Q: The target is a MalT-like TPR region domain-containing protein from Thiothrix.
Target sequence: MSLGKIGDILQAQGKLEEAKAAFEKSQSIHQTLTDKYPSYPRFQGDIASSLESIGDILQAQGKLEEAKSVFEKSLTIRQTLADNDPSNAGWQTDVVFSHQKLMAISLEKGDKKEARKHVKAALAILEPLEKAGLLNASQQGWPGYMKEKLNELE
Starting minibinder: SVEELKAYLRETMAVLGLTREQQIIMLKKILELAYKRAEEEGGMDKIEKEFAEARKQLIKELEAQQ

Structure prediction before any mutation:
Amino acid sequence: MSLGKIGDILQAQGKLEEAKAAFEKSQSIHQTLTDKYPSYPRFQGDIASSLESIGDILQAQGKLEEAKSVFEKSLTIRQTLADNDPSNAGWQTDVVFSHQKLMAISLEKGDKKEARKHVKAALAILEPLEKAGLLNASQQGWPGYMKEKLNELE
Amino acid sequence: SVEELKAYLRETMAVLGLTREQQIIMLKKILELAYKRAEEEGGMDKIEKEFAEARKQLIKELEAQQ
Repeated sequence: MSLGKIGDILQAQGKLEEAKAAFEKSQSIHQTLTDKYPSYPRFQGDIASSLESIGDILQAQGKLEEAKSVFEKSLTIRQTLADNDPSNAGWQTDVVFSHQKLMAISLEKGDKKEARKHVKAALAILEPLEKAGLLNASQQGWPGYMKEKLNELE
Repeated sequence: SVEELKAYLRETMAVLGLTREQQIIMLKKILELAYKRAEEEGGMDKIEKEFAEARKQLIKELEAQQ
């Protein structure tokens, strides 16, 4: 094994260590805010919804990179809410909304590989919820829609 | 207090990197959502009212900067 390969491994490991530390700090902050402000999850949900509205406006204006950026911020918030309260089907379906938005942006940009990632992430959430009977009436068609999208993107 | 909630909202929007126009959009959307829930739940409690007031004041301040 060359010294160059060892250096590459250590660099990758170092970046992984930094990512892990940042993630742990973020989770600790969210837990503290949830403990201090009982309405914090609802407020964070509202922030994510408003970011989605901003992304929709940017997308309609043709500003696809900016739209993608705000949709990703919304997804990050929604994923954190879902991770902190896994039994809440509403947070889980909100994550699906974010993946649908990012799939649409990816398709507008011609990035089928990225679009497929979002469709798969959405299905991973939707299929367990469907089996558990936790999708409401308006959501019953969502798993089928996403399965069709996945087939189109292969 | 309303002033503490305004400071929290300013910090949140700054961390998100929003433009002034996007901050106005966010605050108006959050206010819309809060009123919609209040209608469904039969009103707002004291803390929710203070958040609504803080958002209204921030919207006025941001719009006045045009």

A: The structures of the complexes, and every effect on binding judged from them, are computed rather than measured.

Q: With the starting binder as the reference, what's L5V likely to do to binding?

A: Likely diminish it. L5, in the binder's first helix, has no steady target contact, and valine only grazes target Y37. The contacts don't explain the loss, and the edit is dropped.

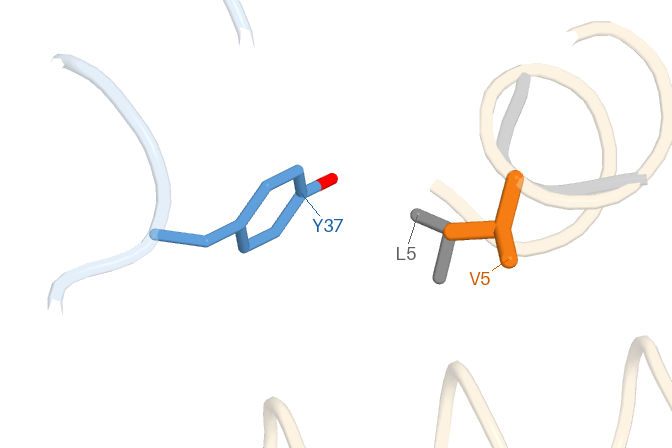
L5V near target Y37, with the old side chain gray, the new one orange and target residues blue. Only one of the repeated predictions is pictured each time, with dashes for its possible hydrogen bonds; the text follows the consensus of the predictions, so the two can differ.

Q: Is my colleague right that the Q22I, I30R, E48W variant binds more poorly than the reference?

A: Yes, far more poorly by prediction, with no reliable pose. In the reference, Q22 rests on target I54, I30 on target D46 and I47, and E48 forms a salt bridge with target R42. Tryptophan cannot keep that charge pair, and arginine may suit isoleucine's spot poorly, but no edit can be singled out.

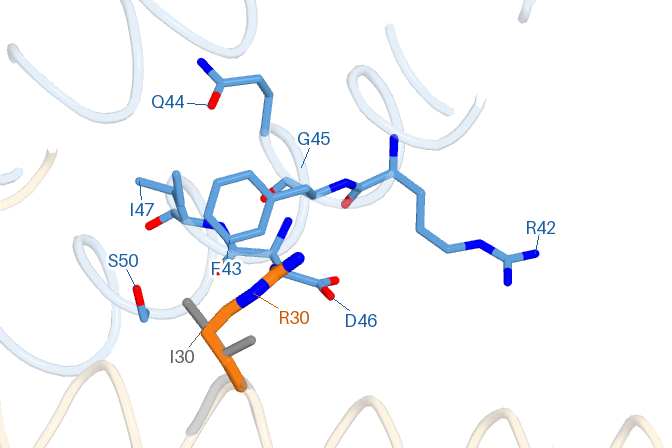
I30R overlaid on the reference pose, beside target F43, D46, I47 and S50.

Q: Verdict on L9V, I30Y and E48Q?

A: Strongly detrimental in the prediction, which finds no convincing placement. L9 lies against target F43, and valine has less reach. Tyrosine may crowd target D46 and I47, while glutamine lacks the charge that pairs with target R42. Any of these could contribute.

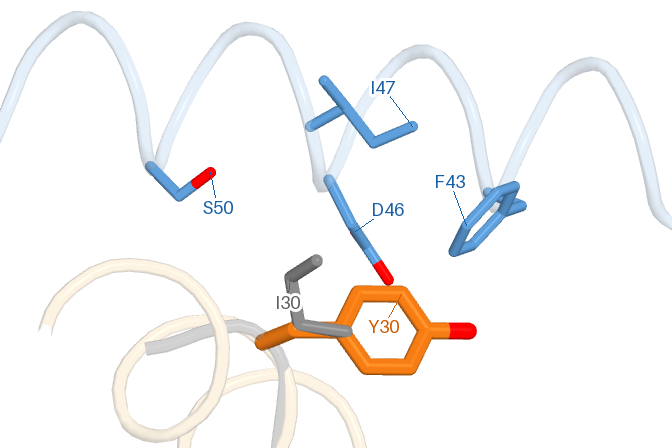
I30Y overlaid on the reference pose, among target F43, D46, I47 and S50.

Q: How does the L5V, A14E, R55S variant fare against the reference?

A: It is predicted to fare far better, and becomes the reference. Of the old residues, only R55 brushes the target, at F43, and none of the new ones makes steady contact. Elsewhere, binder Y8 gains target I47 and binder M26 gains a backbone hydrogen bond with target S50, while binder I30 loses its packing. The benefit looks indirect and belongs to the set, since L5V alone does worse.

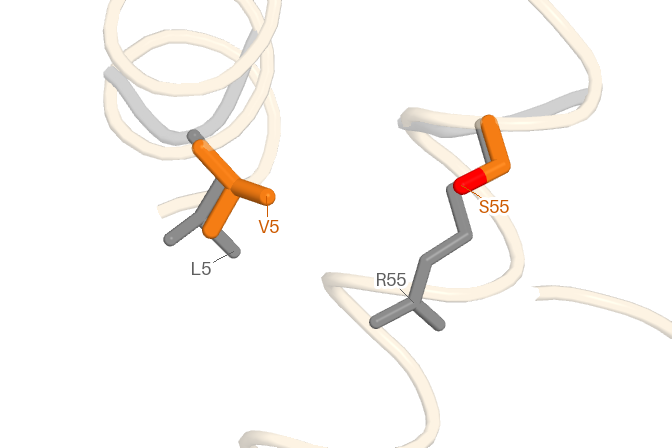
L5V and R55S with the old binder overlaid on the new pose, and no target residue near enough to draw.

Q: Say whether V15I, K29L and D45V together raise binding.

A: They don't; predicted binding is about flat. Binder position 15 goes from grazing target A22 to packing on target I29, position 29 keeps target S50, and position 45 swaps a faint touch on target S39 for one on Y40. The pose shifts, with binder M26 gaining target I47 but losing its hydrogen bond, and binder I25 leaving target I57. Gains and losses may cancel, and the reference stays.

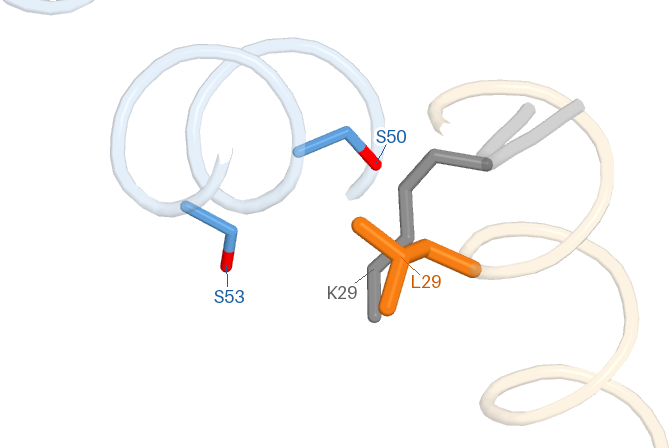
K29L beside target S50 and S53.

Q: Classify the effect of A34I on binding as increased, decreased or unchanged.

A: Increased, as modelled. The alanine, in the second helix, has no steady contact, whereas isoleucine reaches target F43. A larger hydrophobic side chain plausibly fills space beside that ring. Binder M26 also gains target I47, and binder I30 regains target D46. The edit is kept.

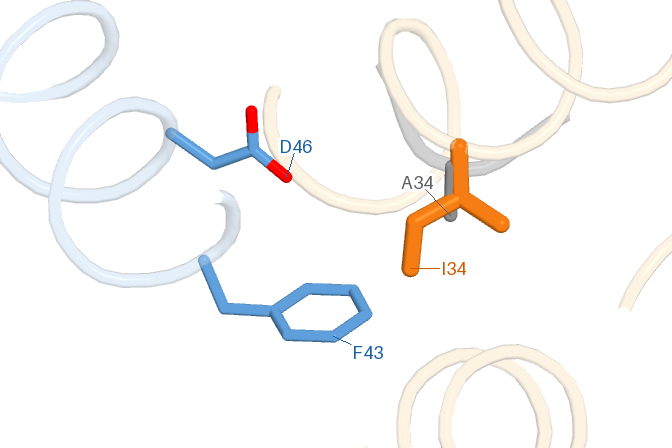
A34I next to target F43 and D46.

Q: What are E4D, M26R and L33W likely to do to binding?

A: Likely diminish it sharply, as no trustworthy pose emerges. In the reference, E4 only skims target K36 and Y37, but M26 nestles among target I47, S50 and L51, and L33 meets target D46. Putting a charge in methionine's largely hydrophobic site is a plausible cause, though tryptophan's bulk could also matter.

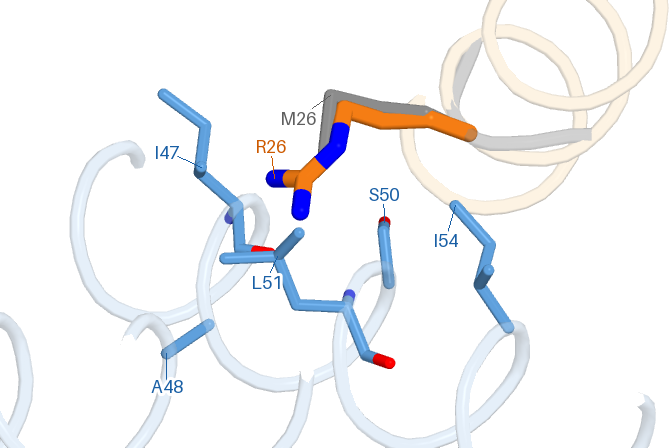
M26R overlaid on the reference pose, among target I47, A48, S50, L51 and I54.

Q: My colleague thinks V15T binds more poorly than the reference. Is that true?

A: Yes, the prediction agrees. V15, in the first helix, now packs on target A22, while threonine merely brushes target S2. The two are similar in shape, so trading a methyl for a hydroxyl probably costs hydrophobic contact.

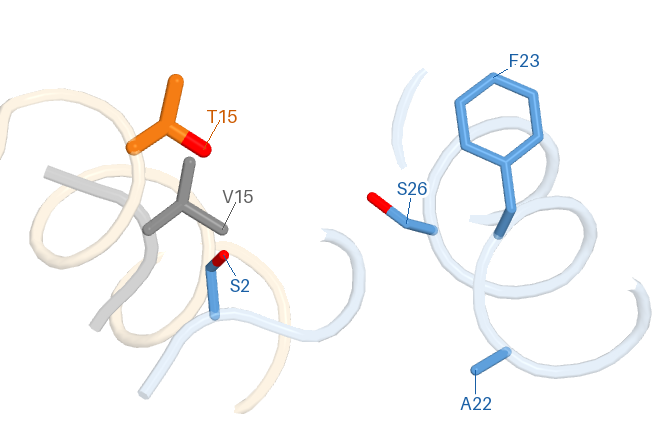
V15T near target S2, A22, F23 and S26.

Q: Verdict on L16F?

A: Predicted to be detrimental. Phenylalanine keeps leucine's packing on target L51 and K73 and the backbone hydrogen bond with K73, and it adds target I77. The contacts alone don't account for the decline, though the rigid ring may fit less comfortably.

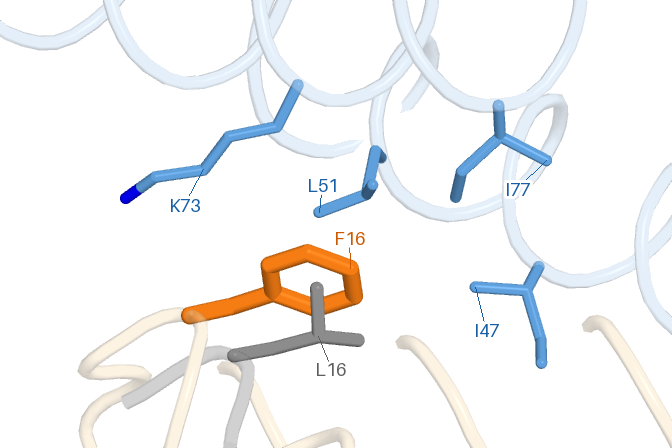
L16F among target I47, L51, K73 and I77.

Q: How does the K29R, I34V, E48F variant compare with the reference?

A: It fares far worse in the model. Arginine keeps lysine's contact with target S50, but valine only just reaches target F43 and D46. Phenylalanine lies against target S39, R42 and F43, yet gives up the salt bridge to R42. Binder M26 also loses its hydrogen bond, and binder I30 its packing. The shorter side chain and missing charge are both reasonable suspects.

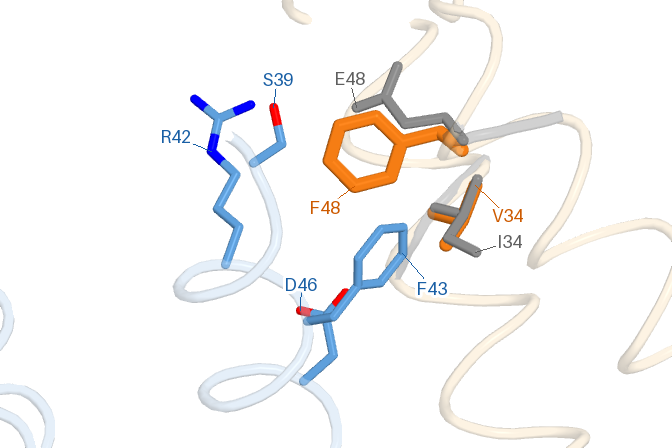
E48F and I34V beside target S39, R42, F43 and D46.

Q: Say whether M26Q, I30H and F51M raise binding.

A: They don't; they are predicted to lower it greatly, leaving the pose uncertain. Two hydrophobic residues facing target D46, I47, S50 and L51 turn polar, and the third helix loses a ring that lies on target Y40 and F43. Weaker hydrophobic packing is a likely explanation, though the blame can't be divided.

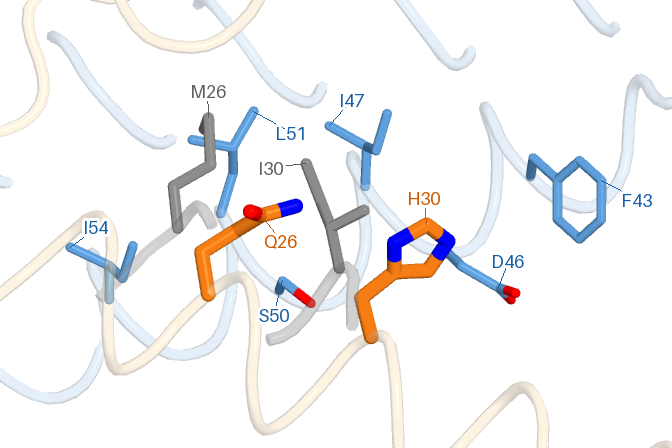
M26Q and I30H near target F43, D46, I47, S50, L51 and I54.

Q: Classify the combined effect of E11K, E50I and F51M.

A: Decreased, by prediction. E11 packs on target K25 and I29 and forms a salt bridge with K25, whereas lysine, with the opposite charge, only grazes target A22. Binder position 50 brushes target Y37 either way. Methionine at 51 keeps target F43 but loses Y40. Either the charge reversal or the lost ring could be responsible.

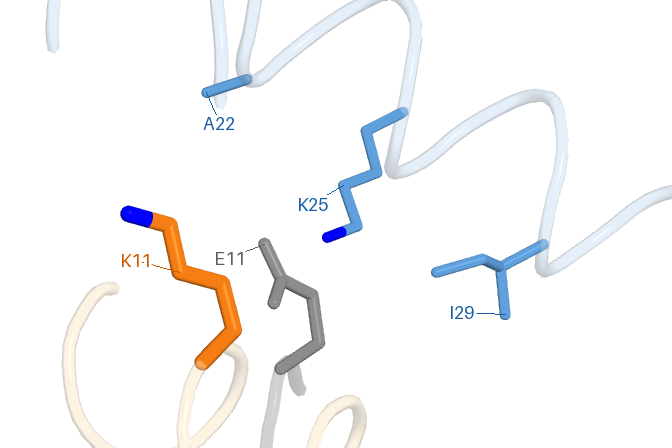
E11K near target A22, K25 and I29.

Q: What's E4I likely to do to binding?

A: Likely enhance it, so this becomes the reference. Glutamate hardly reaches target K36 and Y37, while isoleucine packs on Y37, presumably because a nonpolar side chain suits the ring. Binder A7 and E11 join it there, with E11 adding a hydrogen bond. Binder Y8 and T12 each lose a contact, but binder R37 no longer sits close to the like charge of target R42.

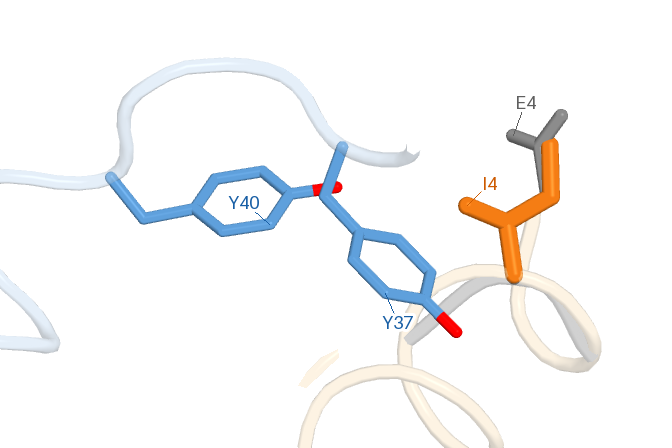
E4I beside target Y37 and Y40, with the old binder overlaid on the new pose.

Q: Is my colleague right that L18E binds more poorly than the reference?

A: Yes, it is expected to bind far more poorly. L18, in the loop after the first helix, packs on target I54. Glutamate loses that contact and lands near target E66, which probably repels it. The pose shifts, and despite new contacts elsewhere, binder I4, A7 and Y8 all leave target Y37.

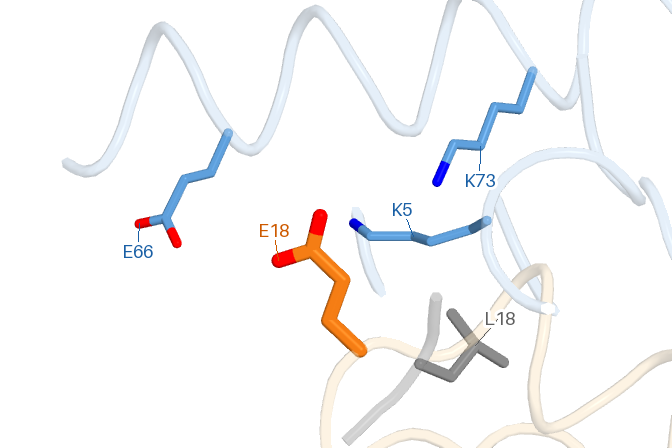
L18E near target K5, E66 and K73, with the old binder overlaid on the new pose.

Q: Verdict on I47T?

A: About neutral as computed, so the reference stays. Threonine, also branched, preserves this third-helix position's packing on target Y40 and F43, which may explain the tolerance. Target R42 trades a salt bridge with binder D45 for one with binder E41, and is again near binder R37.

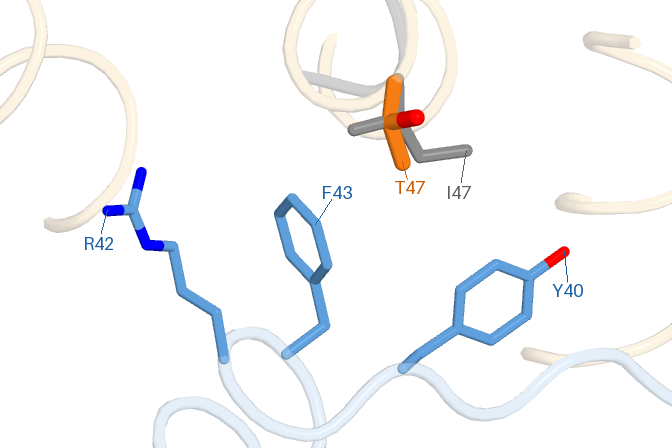
Binder edit I47T beside target Y40, R42 and F43.

Q: How does Q22Y fare against the reference?

A: Far worse, the model suggests. Tyrosine keeps glutamine's contact with target I54 and adds L58, but the pose moves. Binder I4 and Y8 meet target L33 and, along with A7, lose their packing on target Y37. The larger ring may gain locally at the expense of the first helix's seating.

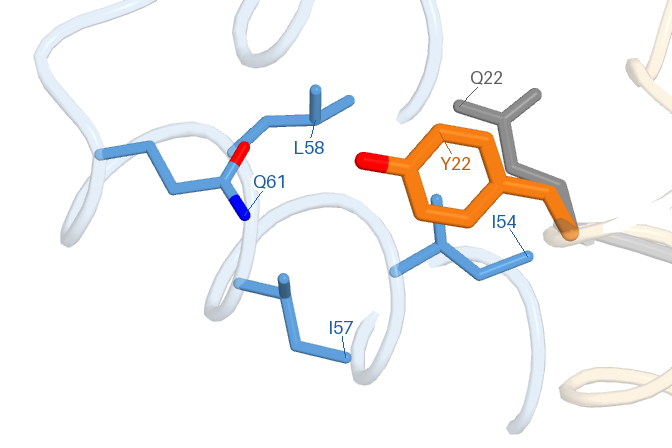
Q22Y near target I54, I57, L58 and Q61, with the old binder overlaid on the new pose.

Q: Say whether A7G raises binding.

A: It doesn't; it lowers predicted binding. Alanine's methyl rests on target Y37, and glycine makes no steady contact. Binder I4 and Y8 also lose Y37, and binder E11 loses its salt bridge with target K36, apparently outweighing a few new contacts. Glycine may also loosen the helix.

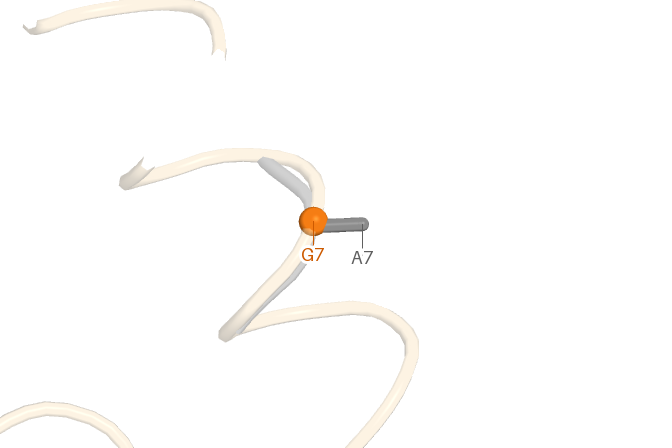
A7G with the old binder overlaid on the new pose, and no target residue within drawing range.

Q: Which design comes out best overall?

A: The one carrying E4I, L5V, A14E, A34I and R55S, which has a confidently modelled interface and is predicted to bind far better than the start.
Its sequence: SVEIVKAYLRETMEVLGLTREQQIIMLKKILELIYKRAEEEGGMDKIEKEFAEASKQLIKELEAQQ

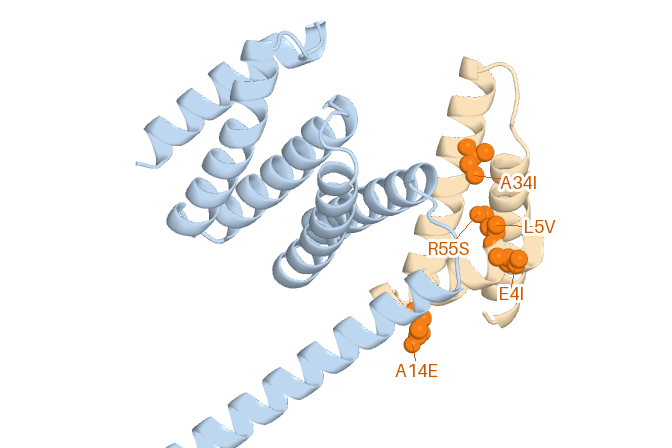
The final complex, with the target pale blue, the binder pale orange and the changed side chains as orange spheres.

Q: What does this target want from a binder?

A: The predictions favor hydrophobic cover for its aromatic residues. Binder I4, A7 and Y8 gather on target Y37, while binder I34, I47 and F51 cover target F43, with threonine tolerated at 47. Along the target's helices, they favor moderately sized nonpolar side chains: V15 against target I29 and L33, L16 against L51 and K73, L18 against I54, and M26 against I47, S50 and L51.

The favored design also pairs charges, with binder E11 meeting target K36, binder R37 meeting target D46, and binder D45 and E48 meeting target R42. Support for these, and for M26, I30 and F51, is less direct, coming from the modelled contacts or from combined edits.

The predictions argue against glycine at binder position 7, threonine at 15, an acid at 18 and aromatic rings at 16 or 22. An added contact seems to help only when the rest of the binder stays well seated.